# Side-chain swaps in a minibinder against a bacterial enamine/imine deaminase

The binder covers a surface formed mainly by two helices of its target, a bacterial enamine/imine deaminase. Alanine, valine, isoleucine, threonine and tyrosine make up a largely nonpolar patch, accompanied by a glutamate and an arginine. All structures and effects on binding here are computed predictions, not measurements.

Target sequence: MSKKQAFGASHVPLSPAVRAGDTVYISGQVPMGADGKIVDGGIEVQTAQVLENIKAALALAGASMEDVVKTTIWLEDARDFGRMNAIYATYFPKDPPARTTVESRLMIDIKIEIEAIAYAPQK

Starting binder, 68 residues: GYTEEEQEEAFEEYYAEAREYTDDEERAEALAIVMYYAWYNGDEEWLSDIRANAGRLAASGNILDLIR

Predicted structure:
Amino acid sequence: MSKKQAFGASHVPLSPAVRAGDTVYISGQVPMGADGKIVDGGIEVQTAQVLENIKAALALAGASMEDVVKTTIWLEDARDFGRMNAIYATYFPKDPPARTTVESRLMIDIKIEIEAIAYAPQK
Amino acid sequence: GYTEEEQEEAFEEYYAEAREYTDDEERAEALAIVMYYAWYNGDEEWLSDIRANAGRLAASGNILDLIR
């Protein structure tokens, strides 16, 4: 049995989710909608879409949002911090994960990208 | 800034408001969280927009409808 399991597919060299034992690593998610396009809208819309994409990637590996222990958030514009937090809080209403948030240029024209790490023992 | 008591009271008020739009506890909590943060951040324009769209949240359950 492999020491790690990859879940999902991508056109670039990454796996949306990788499980290594009890730990699940979610690749940075961008605000891509079901049609394969970046969603139009402000930070509120893009934050929600990224977090829905994280939830979906976690599910591929048998994990859920409450299993997330760490997130890293890249914001294109630090002024979006307040509204981003408001939306983010609806996905982690209790015992939110550890977090790092930084302002950074992103690889494509988006306002936010988030990666997650989950602790999700299988039993 | 606001005291813990003021913060708790504000959230309870927004939760009560959210319950006027939906009987679904999870939807009401999500709506209350967004309204609370809008208030906490002094984002009066957004709070007004959220209220204007709260009926769509009650109908759909999709947080994206709340913010569009």

Binder helix 2 lays A30, I33 and Y37 along target A86, A89 and T90. Binder N41 hydrogen-bonds to the backbone of target G82, and binder D43 forms a salt bridge with target R83. The binder's W46, on helix 3, and I63, L64 and I67, on helix 4, complete the interface. Each step starts from the template, meaning the best design so far.

## Step 1: A30T, W46S and I63Y

Binder A30 rests on target T90, binder W46 on target E44, R83, A86 and I87, and binder I63 on target Y91. So here's the deal with the triple variant: it is predicted to bind far worse.

No reliable pose emerges, and the template stays. Trading a broad indole ring for a small serine plausibly empties part of the interface, but the three swaps cannot be separated.

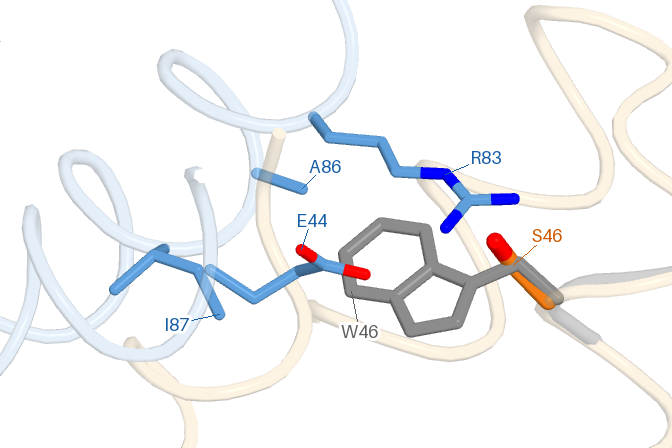
W46S, laid onto the earlier pose, with the old side chain gray, the new one orange, and target E44, R83, A86 and I87 blue. These views use one predicted model apiece and draw its polar contacts as dashes; the text counts only contacts that most of the models share.

## Step 2: R68K

R68, the binder's last residue, only grazes target V45. Computed for R68K: essentially unaltered binding.

The lysine keeps the positive charge and makes no lasting contact, suggesting that the arginine's light touch contributes little. The swap is not kept.

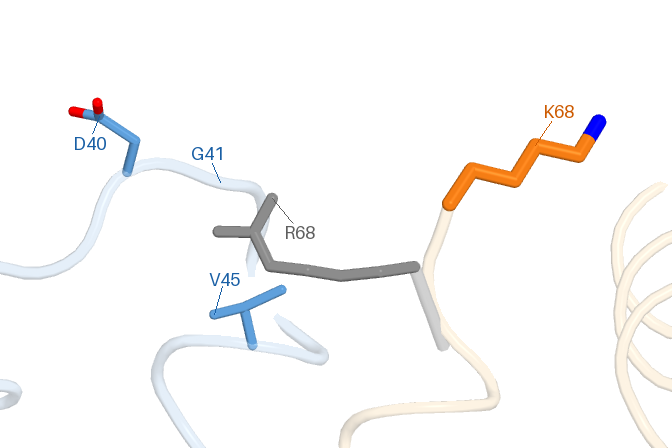
R68K near target D40, G41 and V45.

## Step 3: L64F

L64, on binder helix 4, sits against target V45 and A48. Bearing L64F, the binder is expected to bind with about the same strength.

The phenylalanine finds no stable partner on the target, and the contacts do not explain why losing the leucine's packing costs so little. The template keeps L64.

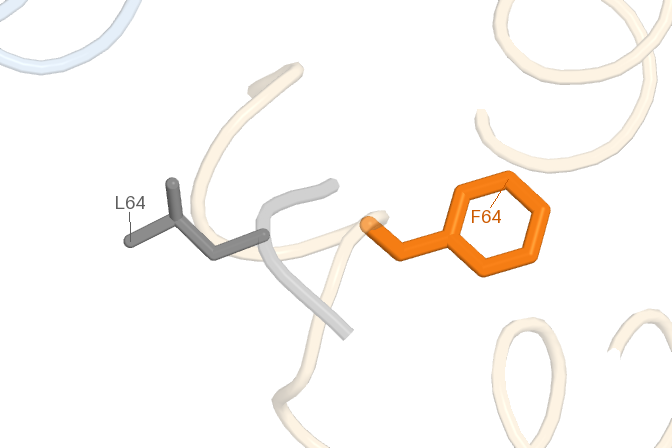
L64F, with the old binder laid onto the new pose and no target residue close enough to draw.

## Step 4: Y37I

Y37, on binder helix 2, covers target A86 and A89. Predicted annotation for Y37I: strongly affinity-reducing.

The variant cannot be placed with confidence and is dropped. Alanines leave a helix surface open to a flat ring, and the shorter, branched isoleucine probably cannot cover the same area.

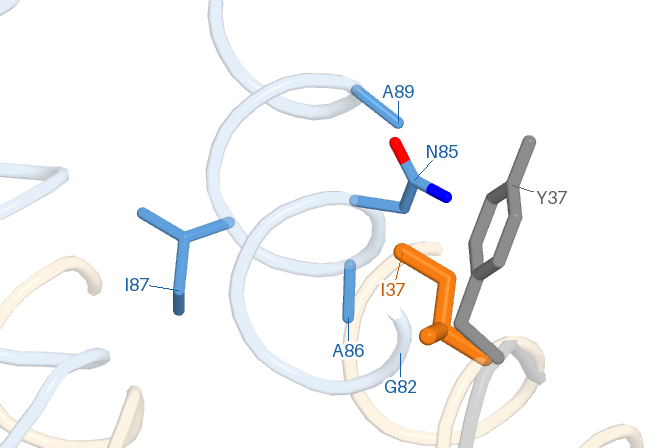
Y37I, laid onto the earlier pose, with target G82, N85, A86, I87 and A89.

## Step 5: L64I and I67L

The binder is changed on helix 4 by L64I and I67L, where L64 touches target V45 and A48, and I67 touches target E44, V45 and I87. What follows for modelled binding is little net effect.

Binder I64 meets target A48 and E52, while binder L67 keeps its predecessor's partners. This patch seems to tolerate reshaped hydrophobic side chains of equal size. Neither swap is kept.

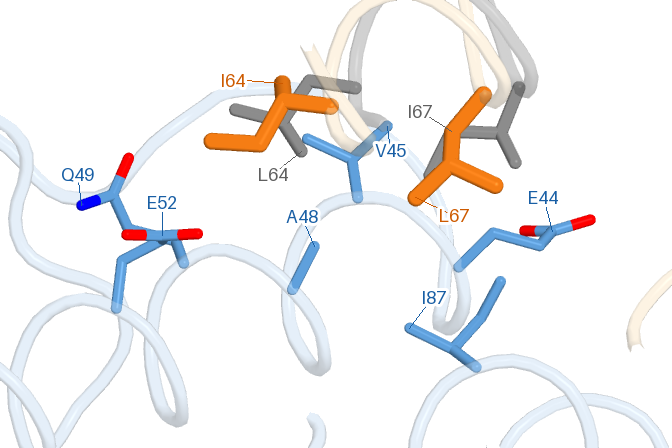
L64I and I67L with target E44, V45, A48, Q49, E52 and I87.

## Step 6: W46R

Binder W46 spans both target helices, touching E44 on one and R83, A86 and I87 on the other. The entry for W46R reads: a large predicted regression from the template.

There is no dependable pose, so W46 stays. Arginine could in principle pair with target E44, but it also brings positive charge beside target R83 and removes an aromatic face, either of which may be costly.

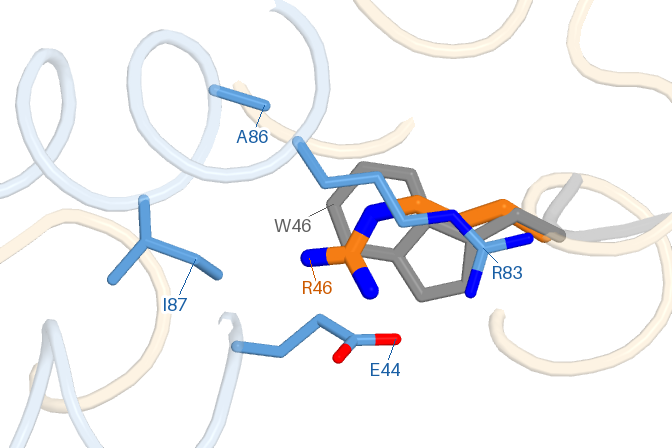
W46R, laid onto the earlier pose, among target E44, R83, A86 and I87.

## Step 7: E29G

E29, on binder helix 2, brushes P93 in a target loop. So here's the deal with E29G: predicted binding is about the same.

Glycine makes no persistent contact, which suggests that the glutamate offers the nonpolar proline ring little. The template is unchanged.

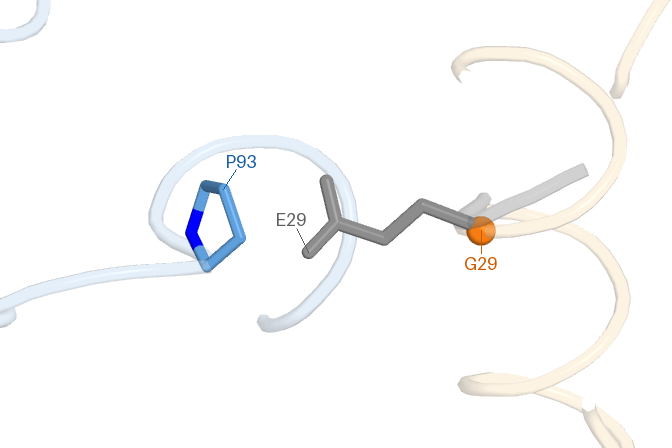
E29G beside target P93.

## Step 8: W46F

This swap puts a smaller aromatic ring where binder W46 meets target E44, R83, A86 and I87. Computed for W46F: tighter binding.

Binder F46 packs against just E44 and R83 of the target, and binder I33 gains contact with target P93. The compact ring may fit better along the aliphatic stems of the two charged side chains, letting helix 2 settle differently. W46F enters the template.

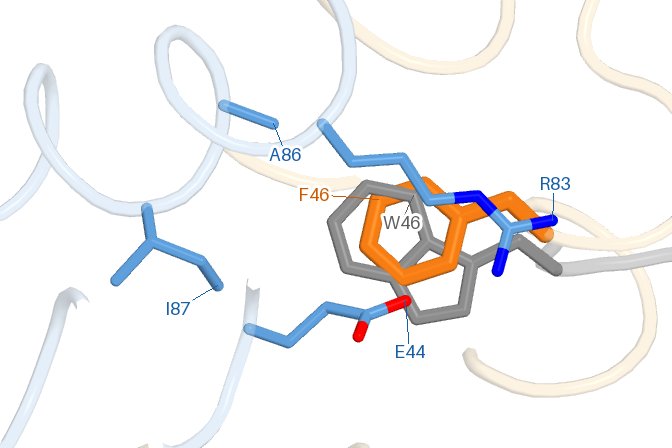
W46F with target E44, R83, A86 and I87.

## Step 9: I33E and I63W

Binder I33 lies on target A89, T90 and P93, while binder I63 now only skims target A48, I87, T90 and Y91. Bearing I33E and I63W, the binder is predicted to bind far less strongly.

Its placement becomes uncertain, and both swaps are discarded. Glutamate may bury a charge on a mostly nonpolar surface, and tryptophan may crowd the space between the helices; either could be enough.

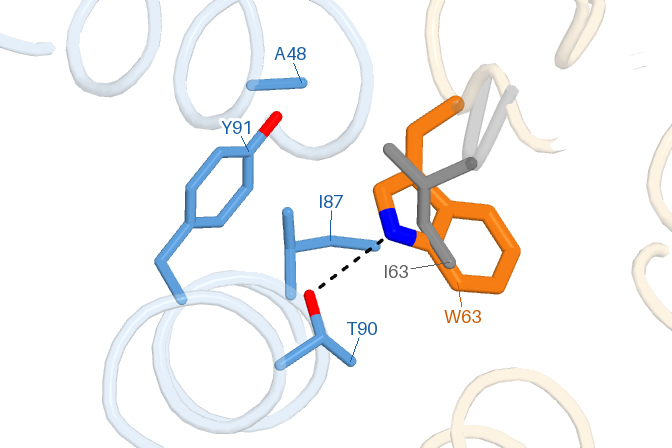
I63W near target A48, I87, T90 and Y91.

## Step 10: L64F alongside F46

In the template carrying F46, binder L64 still contacts target V45 and A48. Computed annotation for L64F: roughly affinity-neutral.

This time the ring reaches target V45, A48, Q49 and E52. Binder F46 picks up target A86, but binder I33 loses target P93. These shifts may offset one another, and the swap is not adopted.

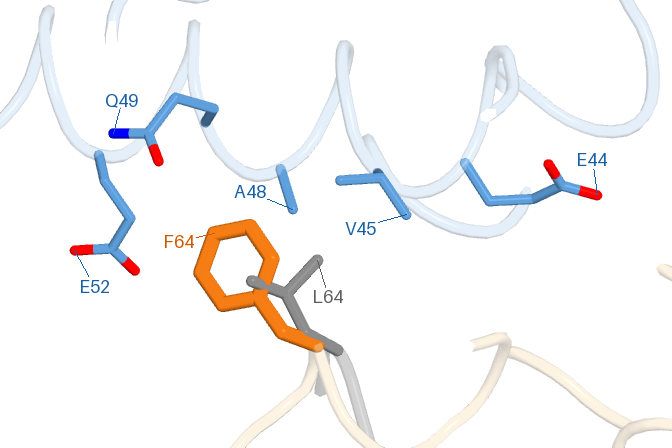
L64F against target E44, V45, A48, Q49 and E52.

## Step 11: G55P

The binder is changed by G55P, at a helix 3 position with no regular contact with the target. What follows for predicted binding is no appreciable change.

Proline makes no contact either. It often distorts helices, but any distortion here apparently spares the interface. The template keeps G55.

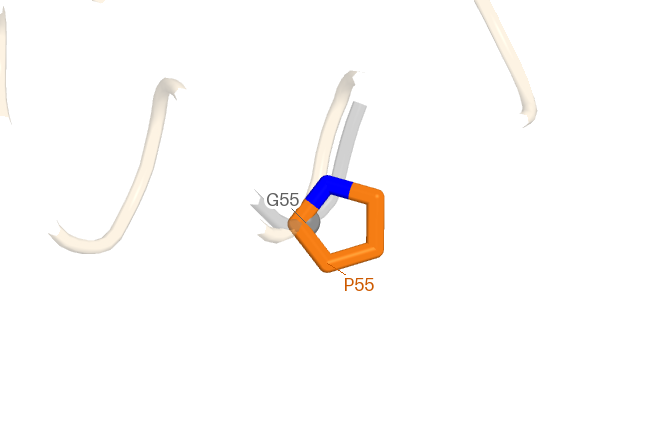
G55P, with no target residue near enough to be shown.

## Step 12: F46M and R68F

Binder F46 leans on target E44 and R83, whereas binder R68 has no settled partner. The entry for this pair reads: a steep computed drop from the template.

No convincing complex forms, and neither swap is kept. Replacing a rigid ring with flexible methionine is the likelier cause, since the binder's terminus is hardly engaged, though R68F cannot be cleared.

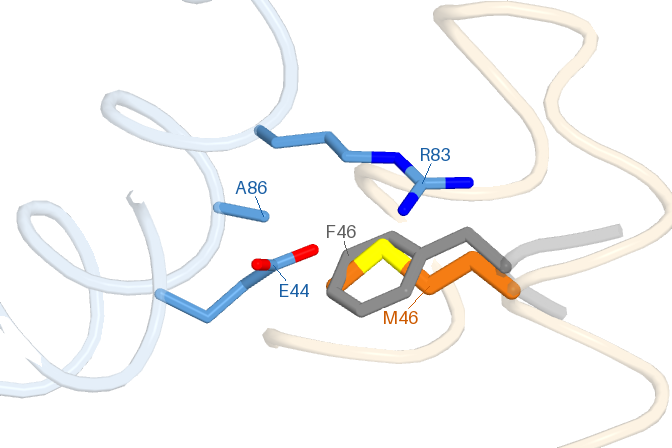
F46M with target E44, R83 and A86.

## Step 13: I33V, I67T and R68L

Binder I33 contacts target A89, T90 and P93, binder I67 contacts target E44 and V45, and binder R68 holds nothing steadily. So here's the deal with this variant: it is expected to bind much worse.

The pose is unreliable, and the template stands. Valine trims nonpolar surface from binder helix 2, while threonine makes helix 4 more polar. Packing may suffer on both, but each swap's share is unknown.

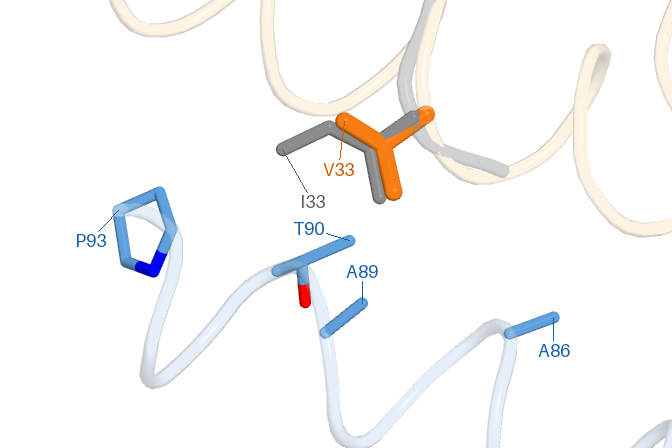
I33V with target A86, A89, T90 and P93.

## Step 14: A30T and L64F

Binder A30 sits on target T90, and binder L64 on target V45 and A48. Computed for A30T with L64F: much tighter binding.

Binder T30 stays on target T90, and binder F64 spreads over target V45, A48, Q49 and E52. L64F alone is neutral on this same template in step 10, so the gain appears to need A30T, by itself or in concert with the ring. Threonine may fill the space beside target T90 more snugly, although the contacts do not explain so large an effect. Both swaps enter the template.

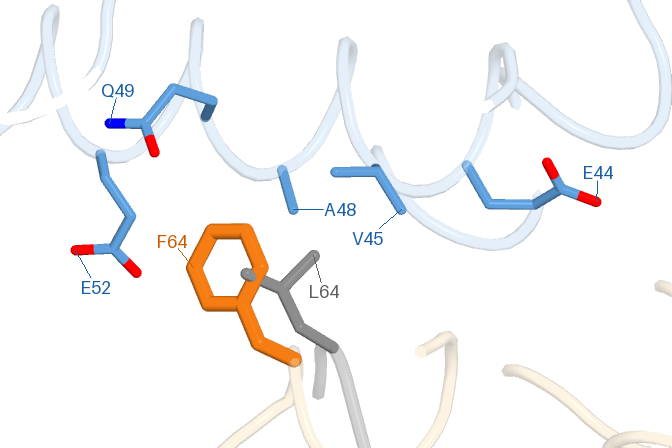
L64F beside target E44, V45, A48, Q49 and E52.

## Step 15: I33A

Binder I33, one turn along from T30, presses on target A89 and T90. Bearing I33A, the binder is modelled as binding far less strongly.

It has no trustworthy pose, so I33 stays. This single swap isolates the position: alanine suits a helix well, so the likely problem is lost hydrophobic bulk.

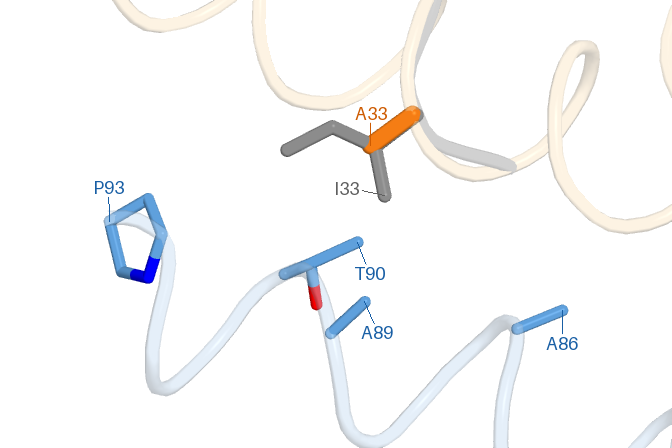
I33A with target A86, A89, T90 and P93.

## Step 16: E29L, Y40L and L57F

Binder E29 lightly touches target P93, while the binder's Y40 on helix 2 and L57 on helix 3 make no consistent target contact. Predicted annotation for the trio: affinity-enhancing.

Binder L29 still only grazes target P93, and binder L40 and F57 remain unengaged, so the contacts do not account for the gain. Leucine may be a better neighbour for proline, or the binder's own helices may pack differently. All three swaps join the template, with none singled out.

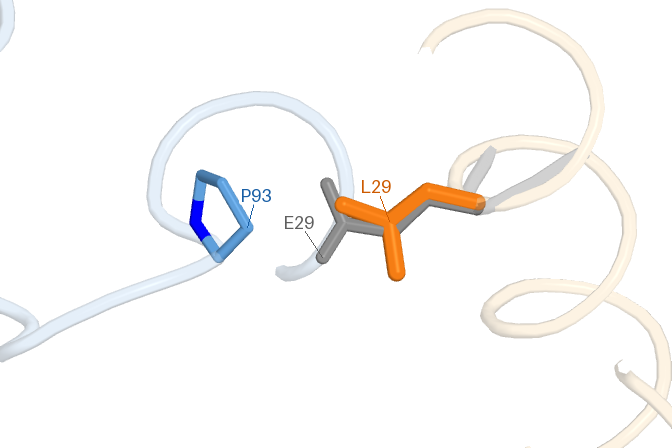
E29L next to target P93.

## Step 17: F46Y and I67L

The binder is changed by F46Y and I67L, where F46 meets target E44 and R83, and I67 meets target E44 and V45. What follows for computed binding is impairment.

Binder Y46 keeps the same partners and binder L67 adds target I87, so lost contacts are not the explanation. I67L is tolerated in step 5, hinting that the tyrosine hydroxyl is awkward to bury, but that step has a different background. Neither swap is kept.

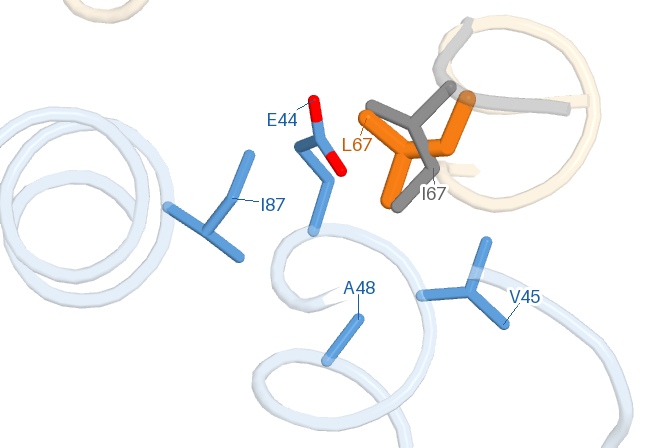
I67L with target E44, V45, A48 and I87.

## Step 18: V34Y, F46I and F64I

V34, on binder helix 2, just reaches target A86, I87 and T90. Binder F46 rests on target E44 and R83, and binder F64 on target V45, A48 and Q49. The entry for these swaps reads: a large predicted regression from the template.

No well-defined pose remains, and the swaps are dropped. Tyrosine may be too bulky for the valine's space, while the isoleucines remove two interface rings; the causes cannot be told apart.

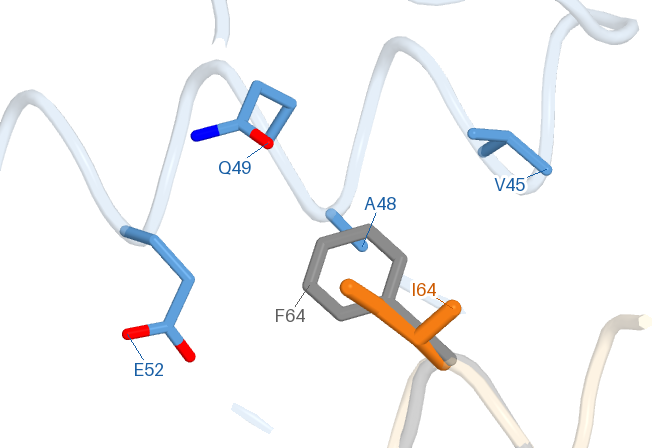
F64I, laid onto the earlier pose, with target V45, A48, Q49 and E52.

## The resulting design: E29L, A30T, Y40L, W46F, L57F and L64F

The best design overall is the template from step 16. It is predicted to bind far better than the start, with a confidently modelled interface.

Final sequence: GYTEEEQEEAFEEYYAEAREYTDDEERALTLAIVMYYAWLNGDEEFLSDIRANAGRFAASGNIFDLIR

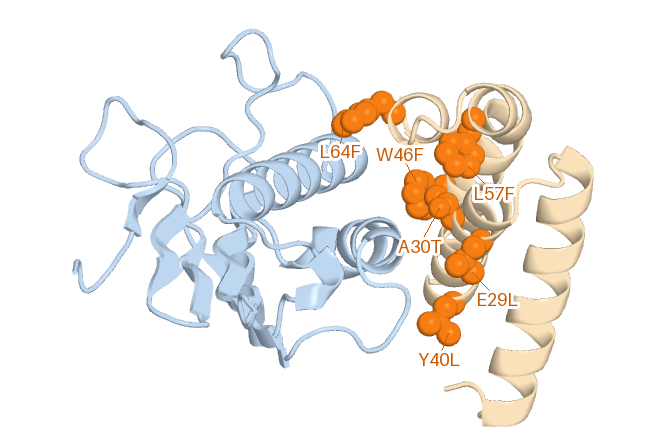
The whole final complex, with the target pale blue, the binder pale orange, and side chains that differ from the start as orange spheres.

## What this target wants from a binder

The predictions favor close, largely nonpolar packing along target A86, A89 and T90. On the binder, that means threonine at 30, a hydrophobe of isoleucine's bulk at 33 and a tyrosine ring at 37. Against target E44 and R83, they favor phenylalanine at binder position 46, ahead of tryptophan. The polar links from binder N41 to target G82 and from binder D43 to target R83 persist, though no swap tests them.

Around target V45 and A48, binder positions 64 and 67 accept some hydrophobic variety. The favored pair is F64 and I67, with F64 appearing in an improved design only alongside T30. Binder L29, L40 and F57 are favored as a group, for reasons the contacts leave open.

The predictions argue most directly against alanine at binder position 33, isoleucine at 37 and arginine at 46. Every variant without an aromatic ring at 46 fares far worse. Charge at 33, large rings at 34 or 63 and a polar residue at 67 also look risky, though each appears only in combination with other swaps.